The binder covered a surface of acireductone dioxygenase from Planoprotostelium fungivorum where a helix, neighbouring strands and loops presented a mixture of nonpolar and charged side chains. All structures and binding effects described here were computed, and none were measured.

Target sequence: MKAQFMKSGENVSKEQLEKLGVDSWILDADRWEEEGKLDQICKQRGYNYKDEVDSRKMPDLRSKLDNFLVEHIHDDEEIRFILEGGGYFDVRDAKSNSDDWIRITVEKGDMIVLPPGIYHRFLPDDNMFFHVMRLFQGEPVWTPHNRSELTDQRKARLEYVKKYVEAN

Starting design, a 67-residue minibinder: MSVAQRIVEKLEQTEQILEGYVFIAKEAIKRSGASEEKKQELLNIVDEKYKVFEEVLERLMEAVKKQ

This is the structural model for those sequences.
């Protein structure tokens, strides 16, 4: 997994992403059950739900892509483990008053956690190929909240800003 | 929210979606087996057409705001 500011191309470190609330690991996508590292992370973080999304098996792929491409937040963590293919998670650096993106390139074996309230989007690669495990704590809620003045006032957004922008 | 504000929000979302698909198209061109000269020609065409669509969306948003 690598990350860069899109306009400058400057590299963004794992430590810089963690200051934005973004966590990541490299796992064995072919042998994750035998490796056991995914289970350890799930126990530590309370992730007790999982399913899989495979772009090759989605009859509504285009409709879903339109939703992924619009800048949004979730009220809960977005937890993805890349089993095959890949794509891009773009996140905002909320401390900057820039319209730039931090582009996080994910591939097979990458696990990423986006915190509640971070503005982000997902772009597939030119093959439109992603096969991901989705994880959740409790009953899953996948609802995106697109960027707007109303979304800026959501509890998850306000808590994100307080924790990662104002607390320095 | 007013009707005009809803239309502007949908046009802004449309612009974001278009940006995403333009990126995908440019990545396909960059990874192709075409010559570098041909790649640059195709990338220039994509950029030119994207600029036209952006202008159309901006004019639509301005027209909606005038109502």

The binder's first helix initially ran from target D66, L69, V70 and E71, past R121 and L123, to Y88 and the loop containing P124, D126 and M128. Each variant was compared with the parent sequence, meaning the best design at that point. All edits were in the binder.

## Variant 1: I17L/E19K

Binder I17 packed against target D66, L69 and V70, while E19 formed a salt bridge with target R121. Compared with the parent sequence, I17L/E19K was predicted to reduce affinity sharply. No reliable binding mode emerged. Lysine would place a positive charge beside R121, a plausible cause, although leucine's different branching may also have mattered.

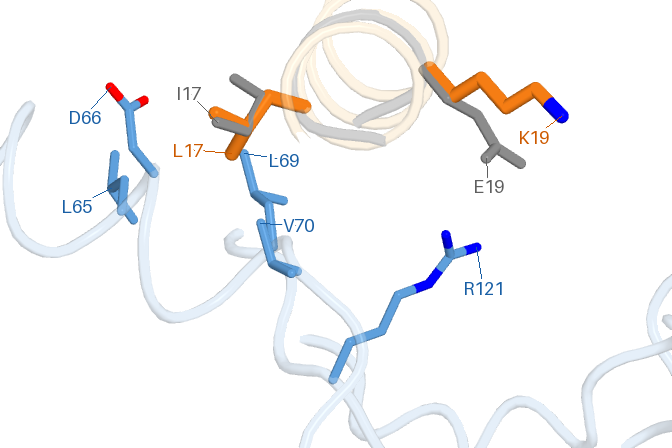
I17L/E19K placed in the parent pose near target D66, L69, V70 and R121, with old side chains gray, new ones orange and target residues blue. Dashes in these pictures mark polar contacts in a single prediction; a bond that most other predictions lack is treated as absent in the text.

## Variant 2: E9Y/I24L

Binder E9 grazed target S148, and I24 sat against target P124, D126 and M128. E9Y/I24L impaired predicted binding. Y9 only brushed target N146 and R147, L24 made glancing contacts around its site, and binder I17 lost target L69. The looser packing suggested that this site was sensitive to shape even between isomeric side chains.

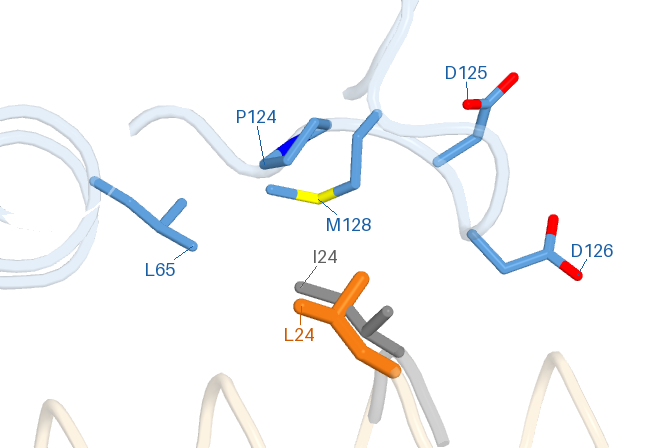
I24L beside target L65, P124, D125, D126 and M128.

## Variant 3: V3E/M61K

Neither V3, in the binder's first helix, nor M61, in its second, had a stable target contact. With V3E/M61K, computed binding stayed about level, and the parent sequence was retained. Both new residues also remained off the interface, probably explaining why their charges were tolerated.

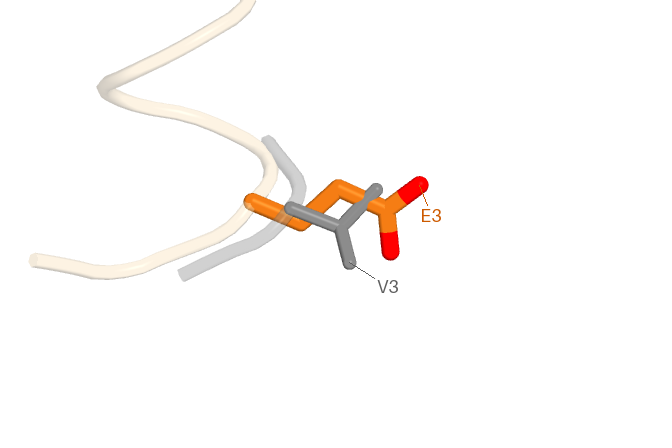
V3E, with no target residue close enough to be drawn.

## Variant 4: Q13Y/Y21N

Binder Q13 rested on target V70, while Y21 hydrogen-bonded to target D66 and packed against L69. Q13Y/Y21N was predicted to weaken binding greatly. The complex could not be modelled with confidence. Asparagine probably lacked the reach and nonpolar surface to replace tyrosine at position 21, though the added bulk at 13 could have contributed.

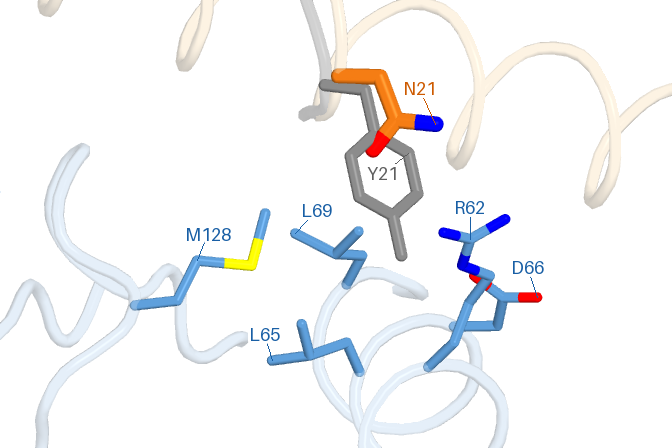
Y21N placed in the parent pose near target R62, L65, D66, L69 and M128.

## Variant 5: G20M/R31Y

Binder G20 lightly touched target L69 and L123. R31, in the loop after the first helix, hydrogen-bonded to target Y88 and paired with D126. G20M/R31Y severely impaired modelled binding, and no dependable pose was found. Methionine may have crowded a close approach that glycine allowed, while tyrosine removed a charge suited to D126.

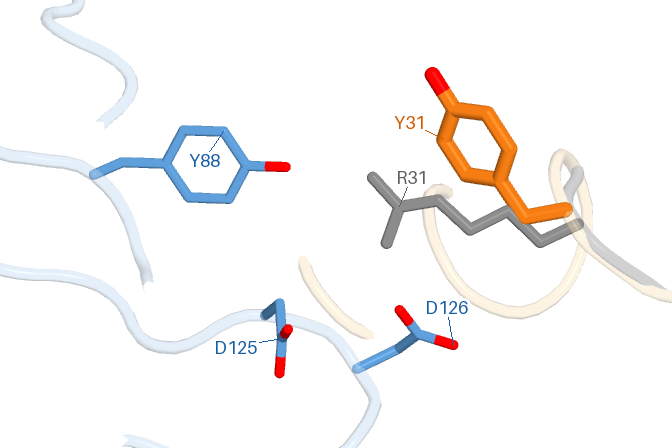
R31Y placed in the parent pose near target Y88, D125 and D126.

## Variant 6: E19R/I24R

Binder E19 paired with target R121, and I24 contacted target P124, D126 and M128. With E19R/I24R, predicted binding fell far below that of the parent sequence. The binder's placement became uncertain. R19 would be expected to repel target R121, and R24 put a long, charged side chain where a compact hydrophobe had fitted.

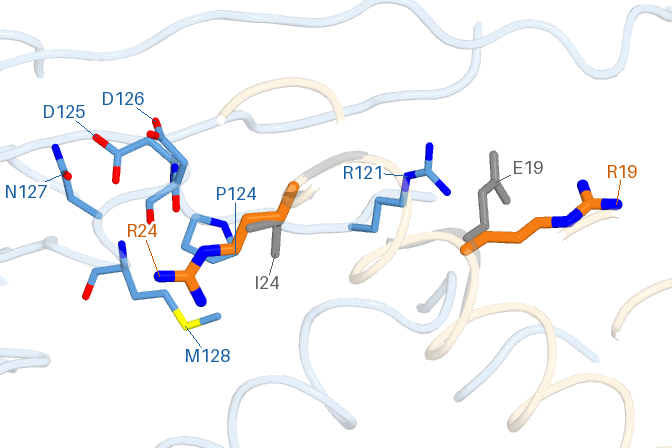
E19R/I24R placed in the parent pose near target R121 and the loop from P124 to M128.

## Variant 7: Y21S/I24H

Binder Y21 engaged target D66 and L69, next to the contact of I24 with the target's P124 loop. Y21S/I24H was predicted to lower affinity substantially, and it yielded no convincing pose. Both edits replaced nonpolar surface with more polar groups, which probably weakened the packing at the centre of the interface.

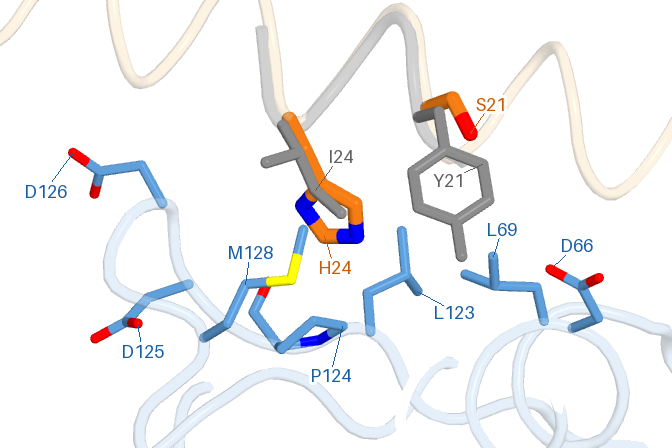
Y21S/I24H placed in the parent pose near target D66, L69, P124, D126 and M128.

## Variant 8: E15R/E27R

Binder E15 had no persistent target contact, and E27 only skimmed target Y88 and D126. E15R/E27R improved predicted binding and became the parent sequence. R27 hydrogen-bonded to target Y88, formed a salt bridge with D125 and packed against D126, while binder R31 also gained a bridge to D125. R15 stayed off the interface. Replacing an acid with a base beside this acidic loop was the likeliest explanation, although the edits were not tested separately.

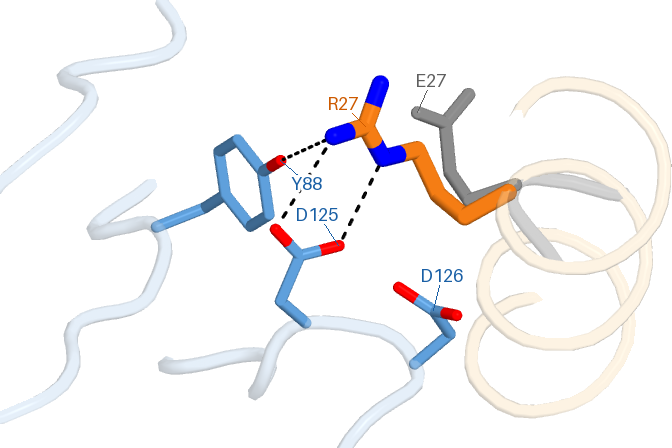
E27R beside target Y88, D125 and D126.

## Variant 9: I17L/I24M

In the new parent sequence, binder I17 lay against target D66 and V70, and I24 against target P124, D126 and M128. I17L/I24M brought a large drop in computed binding. L17 kept its partners and added target L69, and binder Q5 and E9 gained contacts around target S148 and E149. However, M24 no longer packed on D126, and binder R27 and R31 lost their bridges to D125. The added contacts apparently did not offset a poorer fit at the acidic loop.

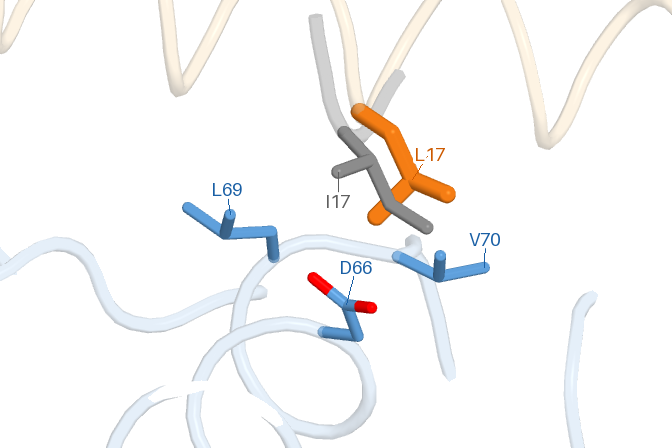
I17L beside target D66, L69 and V70.

## Variant 10: E19Q/F23D

Binder E19 was bridged to target R121, and F23 packed against target Y88, R103 and L123. E19Q/F23D was predicted to reduce affinity. Q19 merely grazed R121, whereas D23 formed a salt bridge with R103 and still touched L123. Binder I24 lost target D126 and M128, and binder R27 traded its hydrogen bond to Y88 for packing, ending up near the like-charged R103. The new ion pair seemed insufficient to replace both the aromatic ring and the original bridge.

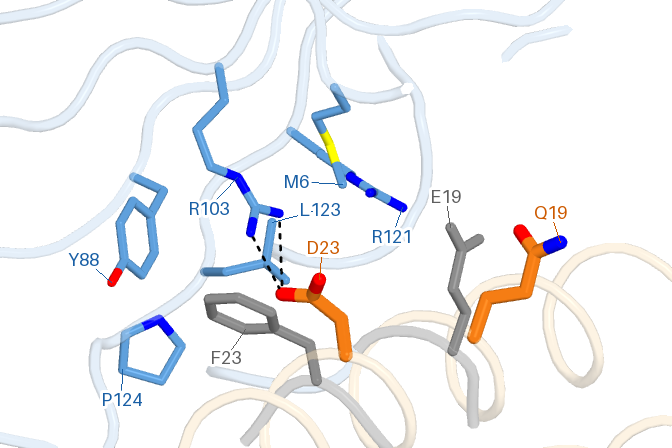
E19Q/F23D beside target Y88, R103, R121 and L123.

## Variant 11: Q16R/F23Q

Binder Q16 touched target V70 and hydrogen-bonded to the backbone of E71, while F23 lay against target Y88, R103 and L123. Q16R/F23Q markedly impaired predicted binding, leaving no well-defined pose. Arginine may have been too long for the backbone contact, and glutamine lacked the broad nonpolar face of phenylalanine.

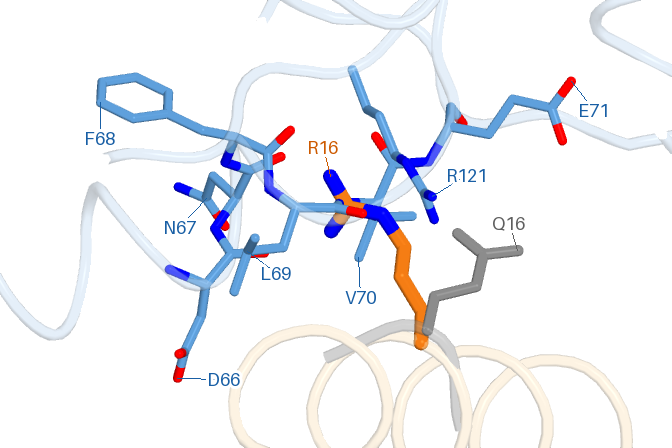
Q16R placed in the parent pose near target L69, V70, E71 and R121.

## Variant 12: Q16V/I17Y

The adjacent binder residues Q16 and I17 together covered target D66, V70 and the backbone of E71. With Q16V/I17Y, modelled binding declined steeply, and no trustworthy complex was obtained. The valine side chain could not supply glutamine's hydrogen bond, and tyrosine was probably too bulky for the space beside the target helix.

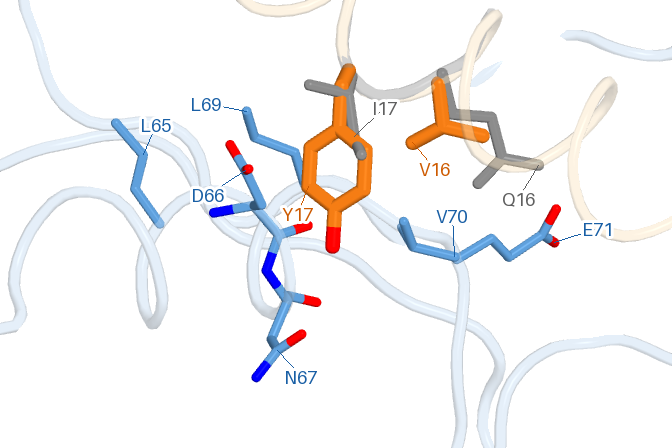
Q16V/I17Y placed in the parent pose near target D66, L69, V70 and E71.

## Variant 13: F23Y/I24E

Binder F23 packed on target Y88, R103 and L123, and I24 on target P124, D126 and M128. F23Y/I24E was predicted to cause a major loss of affinity. Its pose was unreliable. A carboxylate at position 24, close to nonpolar residues and the acidic D126, seemed the more disruptive change, but an effect of the tyrosine hydroxyl could not be excluded.

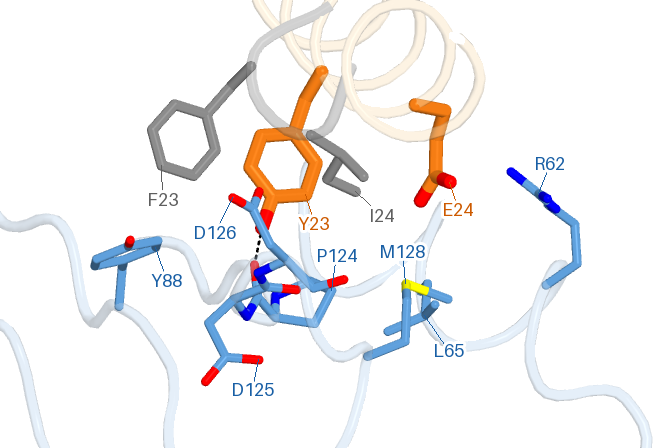
F23Y/I24E with target Y88, P124, D125, D126 and M128.

## Variant 14: E36A/M61K

E36 and M61, both in the binder's second helix, had no lasting contact with the target. E36A/M61K improved computed binding, and both edits were carried forward. Neither new residue engaged the target, though binder Q5 gained a hydrogen bond to target E149. M61K had appeared in the neutral variant 3, hinting at a role for E36A, but the backgrounds differed and the contacts offered no clear mechanism.

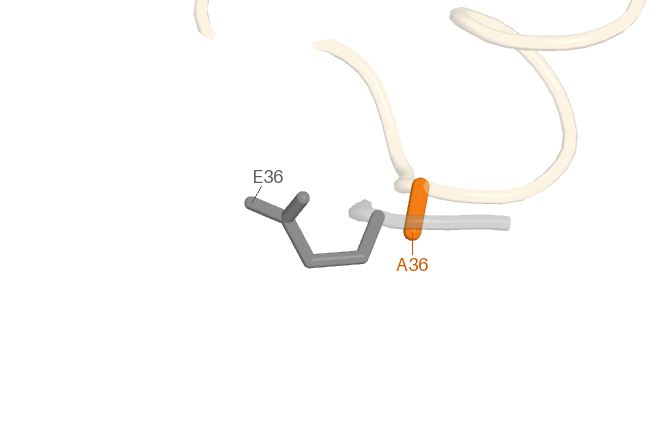
E36A, with no target residue close enough to be drawn.

## Variant 15: K39V/L43V

Binder K39 and L43, also in the second helix, made no consistent target contacts. With K39V/L43V, predicted binding rose greatly, and this variant became the parent sequence. The valines stayed off the interface, but contacts shifted elsewhere. Binder E9 packed on target S148 and hydrogen-bonded to the backbone of E149, and binder I45 reached target R62. Meanwhile, binder Q5 lost its bond to target E149, and Q16 its packing on target V70. The effect was presumably indirect, perhaps through a change in how the binder's helices sat together.

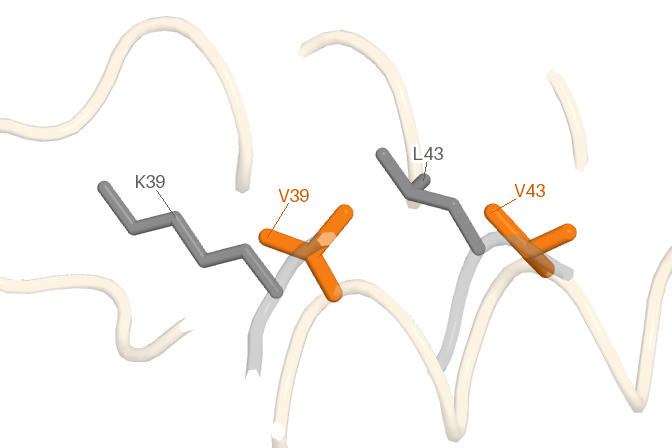
K39V/L43V, with the old binder laid onto the new pose and no target residue close enough to be drawn.

## Variant 16: I24S/R31S

Binder I24 contacted target P124, D126 and M128, while R31 formed salt bridges with target D125 and D126. I24S/R31S was predicted to lower affinity. S24 only brushed P124 and D126, and S31 scarcely reached D126. Short, neutral serines probably supplied neither the packing nor the charge that suited this loop.

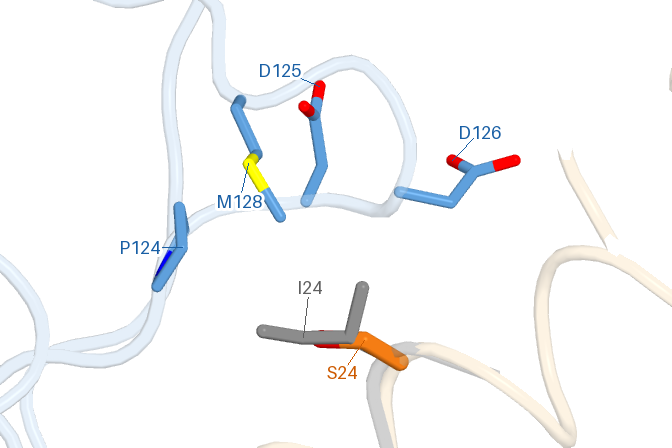
I24S beside target P124, D125, D126 and M128.

## Variant 17: M1R/E9D

Binder M1 lay against target E149, and E9 contacted target S148 and the backbone of E149. M1R/E9D impaired modelled binding. Neither new residue held a target contact. Binder Q16 regained target V70, but binder I45, E48 and K49 all moved out of contact with target R62. The shorter aspartate may have failed to reach the backbone, and arginine found no stable pairing with E149.

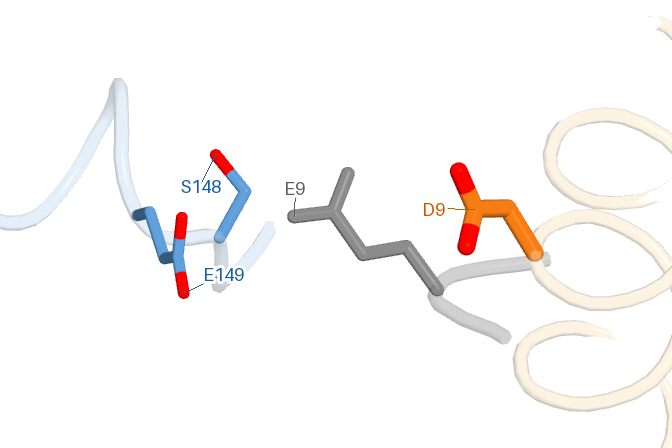
E9D with target S148 and E149.

## Final design and interface preferences

Variant 15 was the best design overall, carrying E15R/E27R/E36A/K39V/L43V/M61K. It had a confidently modelled interface and was predicted to bind far better than the starting design.

Final sequence: MSVAQRIVEKLEQTRQILEGYVFIAKRAIKRSGASAEKVQELVNIVDEKYKVFEEVLERLKEAVKKQ

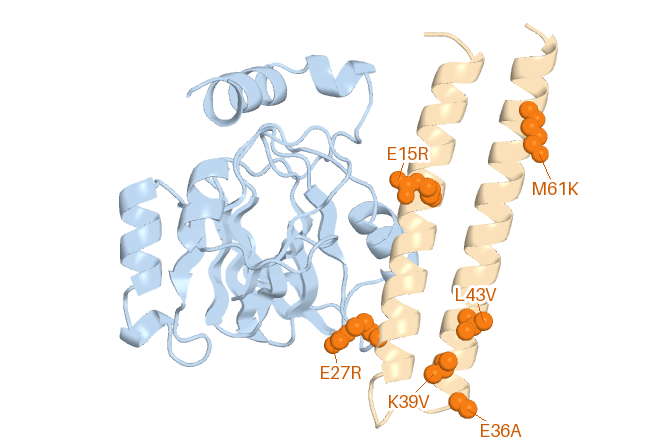
The final complex, with the target pale blue, the binder pale orange and side chains that differ from the start as orange spheres.

The predictions favored a closely fitted nonpolar centre on the binder's first helix: I17 against target D66 and V70, Y21 against D66 and L69, F23 against Y88, R103 and L123, and I24 against P124, D126 and M128. Every variant that replaced I24 fared worse, even with leucine or methionine, although each carried a second edit.

Around this centre, they favored matched charges and hydrogen bonds: an acid at binder position 19 for target R121, arginines at 27 and 31 for target D125 and D126, and glutamine at 16 for the E71 backbone. At the margins, binder M1 and E9 met the target's S148 and E149 region, binder I45 and E48 met target R62, and binder K49 paired with target D66. Edits off the interface, notably K39V/L43V, also improved predicted binding.

With the caveat that edits were always paired, the predictions argued against a positive charge at binder position 19, added bulk at 17 or 20, polar replacements at 21, 23 or 24, and loss of positive charge beside the target's acidic loop.